Q: The target is a glutathione S-transferase family protein from Pseudomonadota: MITLYHSVSARSFRPLWTLEELGLRHGIDYELRMLPFPPRVHCREYLAINPLGTVPAFFDGDVRMTESAAICQYLVSRHAPSPLEVKPDEPAYGAWLNWLYFGEATLTFPQTLVLRYRHMEPEERRLPQAAEDYQKWFLARLRAVDAALPGCEYLCADRFT

The starting minibinder is: QKYLRLKKHIIKNMKFIKEVFGEEVIKELDRIADRNGIDEEENSLEKQAFKLMLVYGLNVKKR

The predicted pose of the binder on its target:
């Protein structure tokens, strides 16, 4: 049984999207557990399930994963053949792998800092300069995605292969 | 449609993105959506899904 722990505003949306793109049905093929964000603050019981206190947390029998890019890669590989997977011998494999990890490492990272220092921290701990700087970084990276879209027909969707 | 199964998640996430990042980011997401042929109304589920997929680096279908 697949179980995904998810919070609104978190990169755990990436595995949730991947499950649905693969045709896996909520309540039938996987269970979805919604948590308040951040769960390490607002749901301390969650630390018994995931000591990192982060989302996503993903379970498939004895398999336990917490990295959204790894979870997405795991899901598309385990449900092959699928339109979402680019295999290692395909010309687009490197680009597919790069975009898969780009979403986590390059695109969502600055967003996390904006969220933390503009919205989540108490007023006396907020860092407006940091939030502004990381928002500029996010926008710049978003423009890079836009520039790549005409030449990139795929990430994890059915436009590959 | 797959967007229908994710509708509540898409709407909630986009509302939160607007709250945290403000109009500057929303305008850029709208510009990118329009440039890629997603010229639906601002609140259409397809446009919101496209913008959210950009935010999280997920694959999107062009029109």
């Amino acid at each position: 049984m697949i179980t995904l722990y998810h919070s609104v505003s978190a990169r755990s949306f990436r595995p949730l999207w991947t499950l649905e793109e693969l045709g896996l049905r909520h309540g039938i093929d996987y269970e979805l557990r919604m948590l308040p964000f951040p769960p390490r603050v607002h749901c301390r019981e969650y630390l018994a399930i995931n000591p990192l206190g982060t989302v996503p947390a993903f379970f498939d029998g004895d398999v336990r994963m917490t990295e959204s890019a790894a979870i997405c890669q795991y899901l598309v590989s385990r449900h092959a053949p699928s339109p979402l997977e680019v295999k290692p011998d395909e010309p687009a494999y490197g680009a597919w792998l790069n975009w898969l990890y780009f979403g986590e490492a390059t695109l969502t990272f600055p967003q996390t800092l904006v969220l933390r220092y503009r919205h989540m921290e108490p007023e006396e701990r907020r860092l407006p300069q940091a939030a502004e700087d990381y928002q500029k970084w996010f926008l710049a990276r978003l423009r890079a995605v836009d520039a790549a879209l005409p030449g990139c027909e795929y990430l994890c969707a059915d436009r590959f292969t | 449609q797959k967007y229908l199964r994710l509708k509540k998640h898409i709407i909630k996430n986009m509302k939160f993105i607007k709250e945290v990042f403000g109009e500057e980011v929303i305008k850029e997401l709208d510009r990118i959506a329009d440039r890629n042929g997603i010229d639906e109304e601002e609140n259409s589920l397809e446009k919101q899904a496209f913008k959210l997929m950009l935010v999280y680096g997920l694959n999107v279908k062009k029109r």

A: The structures here are computed, so every effect on binding is a prediction rather than a measurement.

Q: What does the binder swap F21S do?

A: Phe21 sits in a binder loop, resting against target Gln111, Val114 and Gln135, with a backbone hydrogen bond to Gln135. With serine, the modelled interaction gets weaker. Ser21 makes no lasting contact, probably because it is too small to cover the surface the ring did. The starting design remains the template, the best so far, on which each candidate is built.

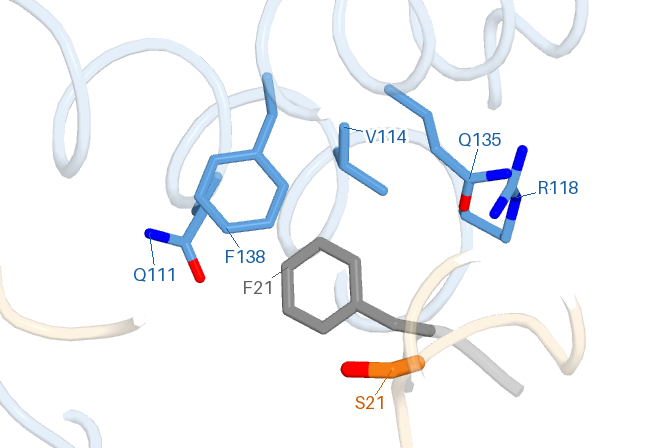
F21S near target Gln111, Val114 and Gln135, with the old side chain gray, the new one orange and target residues blue. The close-ups each come from a single predicted structure, whose polar contacts are dashed; a bond that most other predictions lack is treated as absent in the text.

Q: What about N13E with N59L?

A: Binder Asn13, in helix 1, hydrogen-bonds to the backbone of target Ser9. Asn59, in the binder's tail, touches target Tyr154, Leu155 and Phe160. This candidate is more likely to bind, by the model, and becomes the template. Glu13 keeps the bond and adds packing against target Val8 and Phe13, while Leu59 lies against target Trp99 and Tyr154. Leucine plausibly suits those aromatic neighbours, but either swap could be responsible.

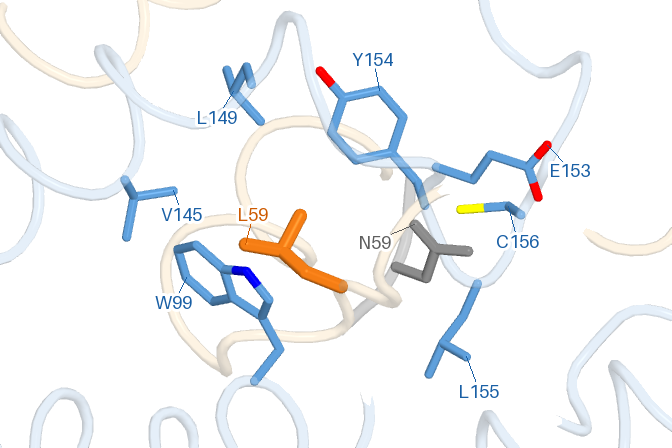
N59L beside target Trp99, Tyr154 and Leu155.

Q: How do E13L and V25Y fare together?

A: Binder Glu13 has that bond to target Ser9, and Val25, in helix 2, meets target Gln135, Phe138 and Leu139. The modelled interaction gets much weaker, so neither swap stays. Leu13 touches target Ser9 and Phe13 but loses the bond. Tyr25 gains one to target Gln111, while binder Glu24 lets go of target Gln135 and Leu139. Lost polar contacts, crowding by the ring, or both may be the cause.

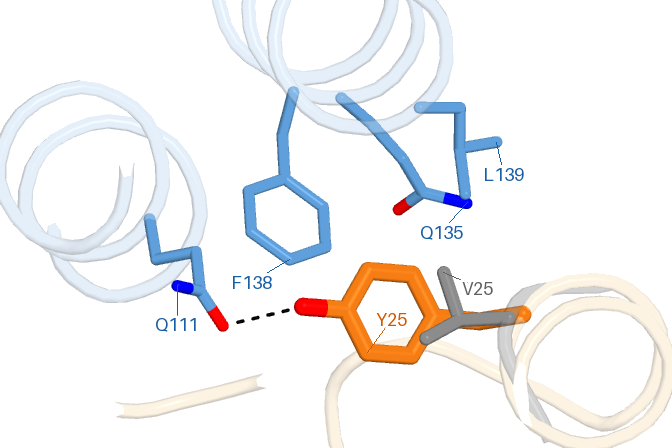
V25Y among target Gln111, Gln135, Phe138 and Leu139.

Q: And F16L with L58Y?

A: Binder Phe16, in helix 1, touches target Val8, Ser9 and Leu115; Leu58, in the tail, touches target Phe13, Arg14, Trp17 and Leu155. Predicted binding is about the same, and the template stands. Leu16 trades target Leu115 for His119. Tyr58 hydrogen-bonds to target Thr18 but gives up Phe13 and a backbone bond with Leu155, so gains and losses may cancel.

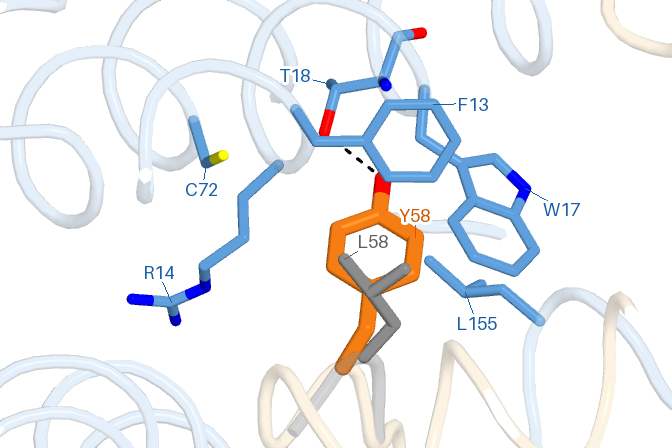
L58Y with target Arg14, Trp17, Thr18 and Leu155.

Q: What happens with L58F and L59D?

A: Binder Leu58 has the contacts just described, and Leu59 leans on target Trp99 and Tyr154. By the model, this candidate is less likely to bind, and it is set aside. Phe58 retains only target Arg14 and Trp17, and Asp59 merely grazes its surroundings. A carboxylate is probably a poor match for that largely nonpolar patch, though the swaps are not tested separately.

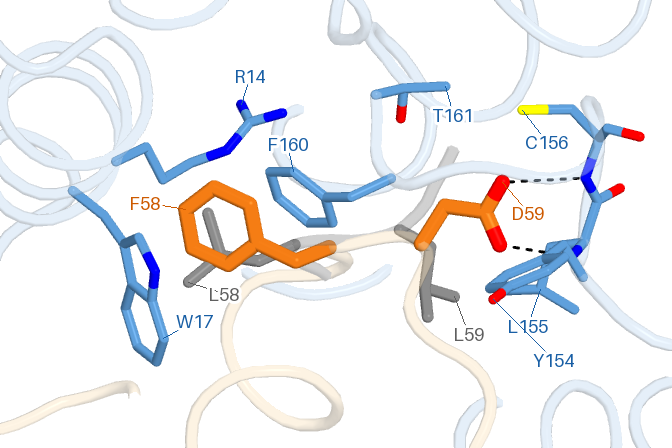
L58F and L59D near target Arg14, Trp17 and Tyr154.

Q: Suppose L29I, E46L, V55I and L59N go in together?

A: Binder Leu29, in helix 2, touches target Leu142. In helix 3, Glu46 has no stable partner and the Val55 backbone bonds to target Gln111. Leu59 meets target Trp99 and Tyr154. The result is a weaker modelled interaction, leaving the template unchanged. Both isoleucines keep the old contacts and Leu46 gains none, while Asn59 moves to target Trp17, Cys156 and Phe160. Losing Leu59 is a plausible cause, but is not isolated.

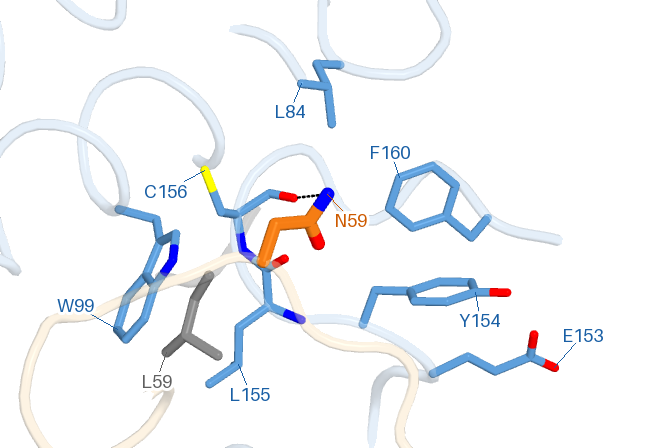
L59N with target Trp99, Tyr154, Cys156 and Phe160.

Q: What does V55F do alone?

A: Binder Val55 offers only its backbone bond to target Gln111. With phenylalanine the modelled interaction gets stronger, and this becomes the template. Phe55 keeps the bond and lays its ring against target Gln111 and Phe138, apparently filling space that valine cannot reach.

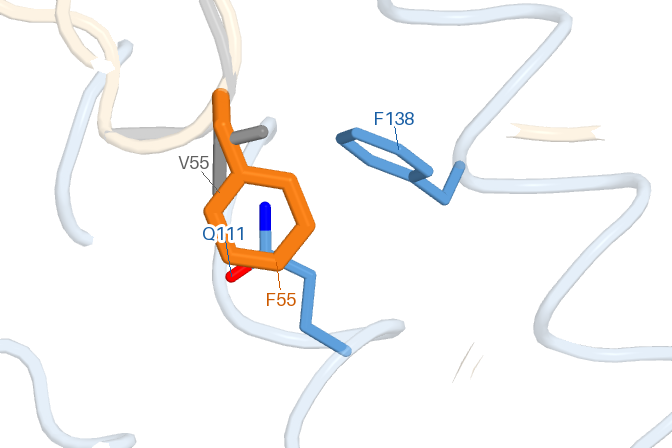
V55F beside target Gln111 and Phe138.

Q: How about K2Q with A49L?

A: Binder Lys2, in the opening loop, has no persistent contact in this template, and Ala49, in helix 3, touches target Trp17. The pair makes binding less likely, by the model, and is dropped. Gln2 only brushes target Glu20. Leu49 still meets Trp17, but binder Tyr3 and Ile10 lose that ring, suggesting that the larger side chain may displace them.

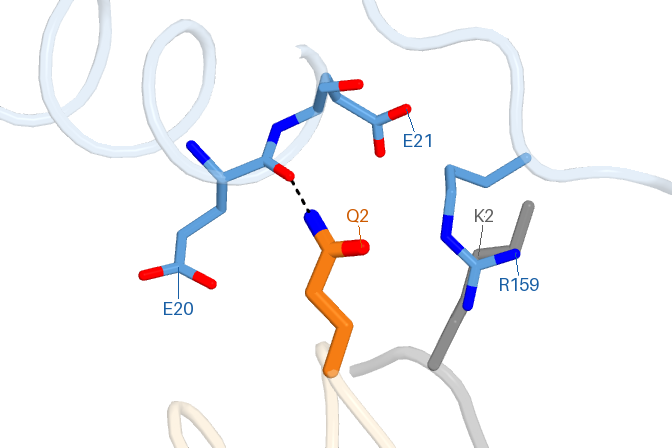
K2Q near target Glu20 and Glu21, with the old binder laid onto the new pose.

Q: And V20L?

A: Binder Val20, in helix 1, rests on target Leu115 and His119 and bonds through its backbone to Arg118. The modelled interaction hardly changes, so valine stays. Leu20 keeps those contacts and adds a backbone bond to His119, while binder Phe16 loses target Ser9 and Leu115, perhaps offsetting the gain.

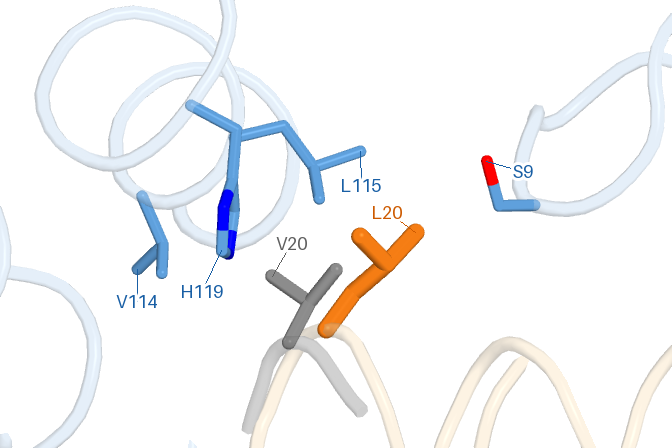
V20L next to target Leu115 and His119.

Q: What comes of combining K2I, Y3M, F21W and L29H?

A: Binder Lys2 is unengaged, while Tyr3 touches target Trp17 and Ala157. Phe21 sits against target Gln111 and Val114, and Leu29 against target Leu142. The modelled interaction weakens, and the template holds. Ile2 reaches target Trp17, Glu20 and Glu21, and both Trp21 and His29 add target Phe138, but Met3 disengages. Losing the tyrosine, or putting polar histidine among nonpolar residues, may outweigh the new packing.

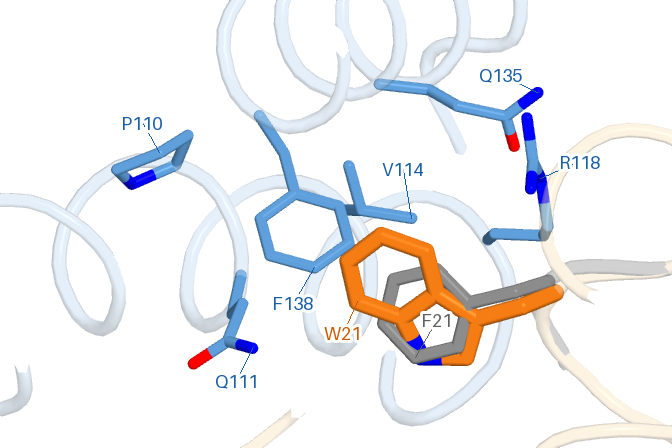
F21W among target Gln111, Val114, Gln135 and Phe138.

Q: What about E24M and R63K?

A: Binder Glu24, in helix 2, hydrogen-bonds to target Gln135 and touches Leu139; the binder's terminal Arg63 skims target Ala92 and Gly151. The model makes this candidate less likely to bind, so it is not kept. Met24 retains only Leu139, Lys63 makes only faint contact, and binder Phe21 also loses its bond to Gln135. That target glutamine may need a polar partner, though the two effects cannot be separated.

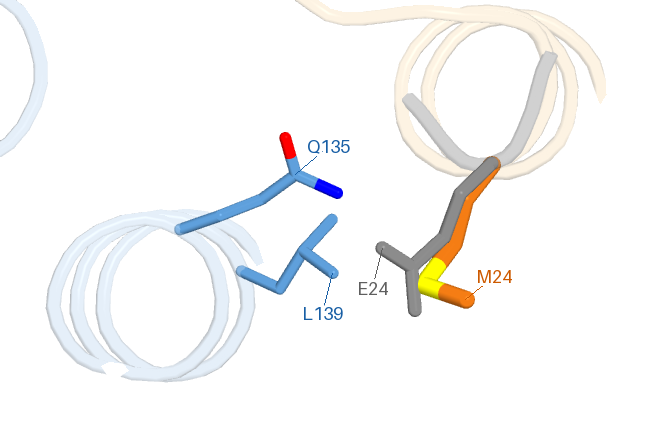
E24M beside target Gln135 and Leu139.

Q: What does V20Y do?

A: Binder Val20 lies against target Leu115 and His119. Predicted binding stays about level, and the template is retained. Tyr20 touches the same pair, so the larger ring seems to find little extra to hold.

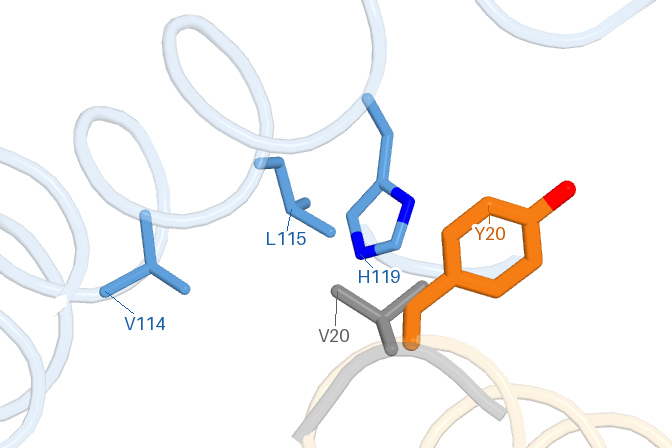
V20Y near target Val114, Leu115 and His119.

Q: And F50H?

A: Binder Phe50, in helix 3, has only glancing contact with target Leu149 and Cys156. This candidate is about as likely to bind as the template, by the model, and is not adopted. His50 has no regular partner, so the position probably contributes little in this pose.

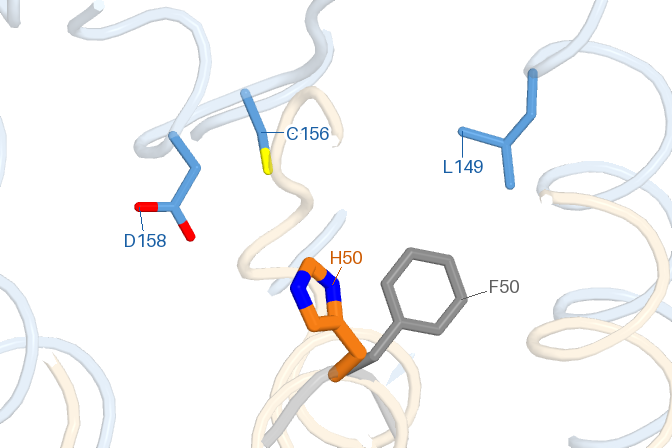
F50H near target Leu149, Cys156 and Asp158.

Q: How do R5H, F21W, M53Q and V60P fare as a group?

A: Binder Arg5, in helix 1, forms a salt bridge with target Glu20, and Phe21 touches target Gln111 and Val114. Met53, in helix 3, meets target Tyr154 and Cys156. Val60, in the tail, touches target Trp96 and Leu155 and pairs backbones with Glu153. The modelled interaction strengthens, and all four enter the template.

The pose shifts. His5 touches target His26, Trp21 spans target Gln111, Val114, Leu115 and Gln135, Gln53 meets target Trp17 and Phe160, and Pro60 sits against target Cys156, Arg159 and Phe160. Proline restricts the backbone and may help reseat the tail, but no single swap can take credit. F21W also appears in an earlier, less favored candidate.

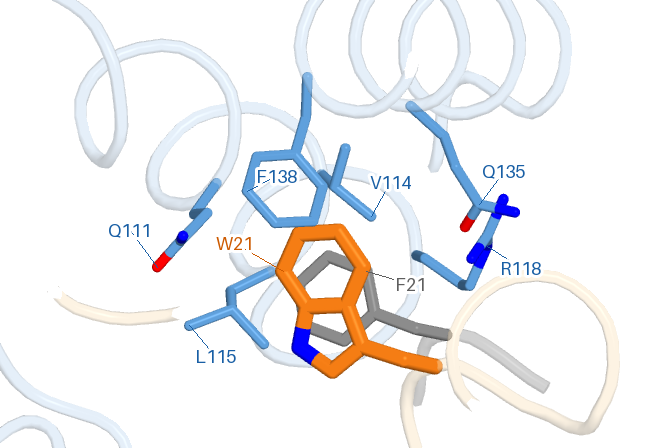
F21W with target Gln111, Val114, Leu115 and Gln135.

Q: What happens with F55L?

A: Binder Phe55 presses against target Gln111 and Phe138. There is little change in the modelled interaction, so phenylalanine stays. Leu55 keeps the backbone bond to Gln111 and still reaches Phe138, which neither valine nor isoleucine does in earlier candidates. Reach may matter more here than aromaticity.

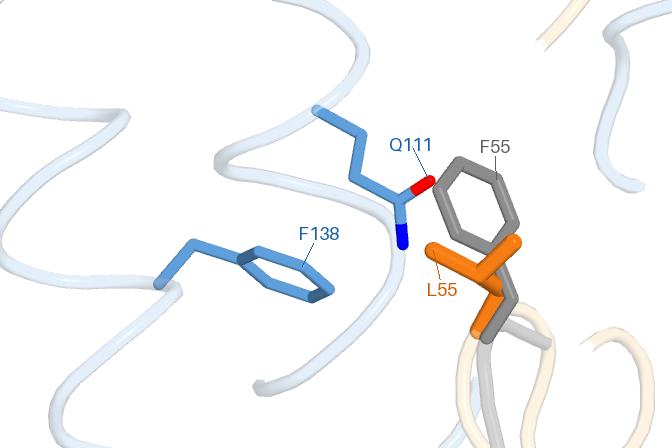
F55L beside target Gln111 and Phe138.

Q: And G22D?

A: Binder Gly22, in the loop after helix 1, has no consistent target contact. With aspartate the candidate is more likely to bind, by the model, and becomes the template. Asp22 touches and hydrogen-bonds to target Gln135, while binder Asn36 gains a bond to target Asp146. The added polar contacts probably outweigh some packing lost elsewhere.

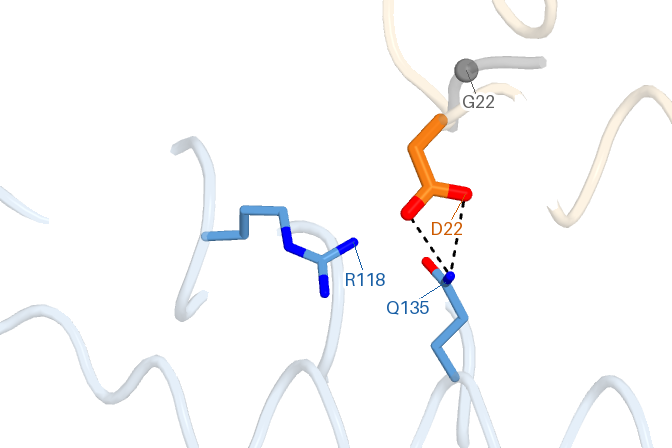
G22D near target Arg118 and Gln135.

Q: What about V20R?

A: Binder Val20 now touches target His119 and bonds to it through the backbone. Predicted binding is essentially unchanged, and the template keeps valine. Arg20 makes the same contacts. As with leucine and tyrosine, the tolerance may reflect a backbone bond that needs no particular side chain.

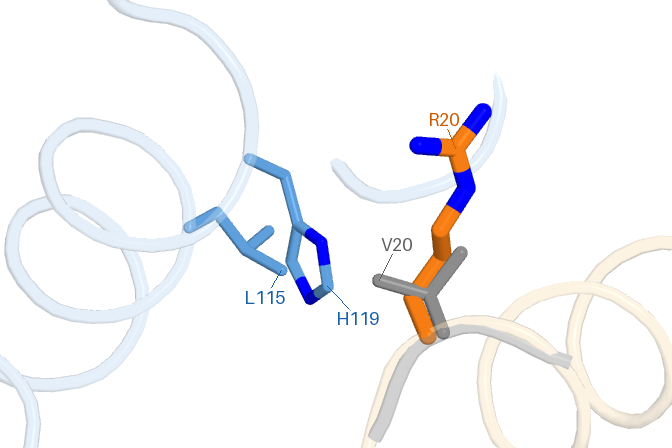
V20R next to target Leu115 and His119.

Q: Which design comes out best overall?

A: It carries R5H, N13E, F21W, G22D, M53Q, V55F, N59L and V60P. By the model, it is far more likely to bind than the start, and its interface is predicted with confidence. Its sequence is: QKYLHLKKHIIKEMKFIKEVWDEEVIKELDRIADRNGIDEEENSLEKQAFKLQLFYGLLPKKR

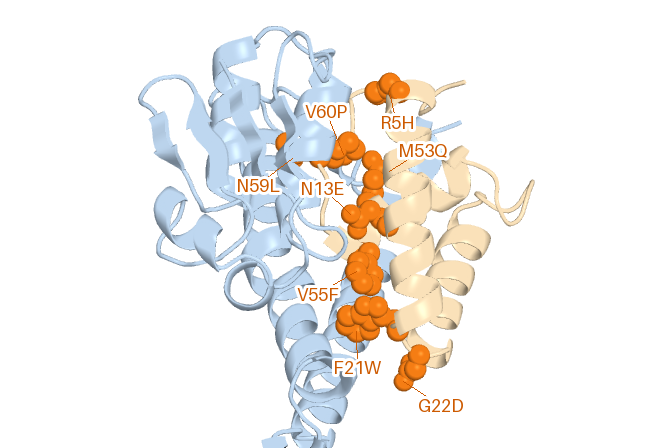
The whole final complex, with the target pale blue, the binder pale orange and side chains that differ from the start as orange spheres.

Q: So what does this target want from a binder?

A: The clearest evidence, from single swaps, concerns the patch around target Gln111, Val114, Gln135 and Phe138. There the predictions favor a large aromatic residue at binder position 21, a hydrogen-bonding aspartate at 22, and a nonpolar side chain at 55 that reaches Phe138, either phenylalanine or leucine.

With less certainty, because the swaps come in groups, they favor binder Glu13 by target Ser9, binder Glu24 by target Gln135, and leucine at 59 against a nonpolar surface. The best model also surrounds target Trp17 with binder Tyr3, Leu6, Ile10, Ala49 and Leu58, and pairs binder Arg31 and Arg35 with target Asp146. Binder position 20 tolerates varied side chains, and 50 accepts histidine.

The predictions argue against shrinking position 21 to serine and, more tentatively, against nonpolar replacements at 13 or 24, polar residues at 59, and extra bulk at 25 or 49.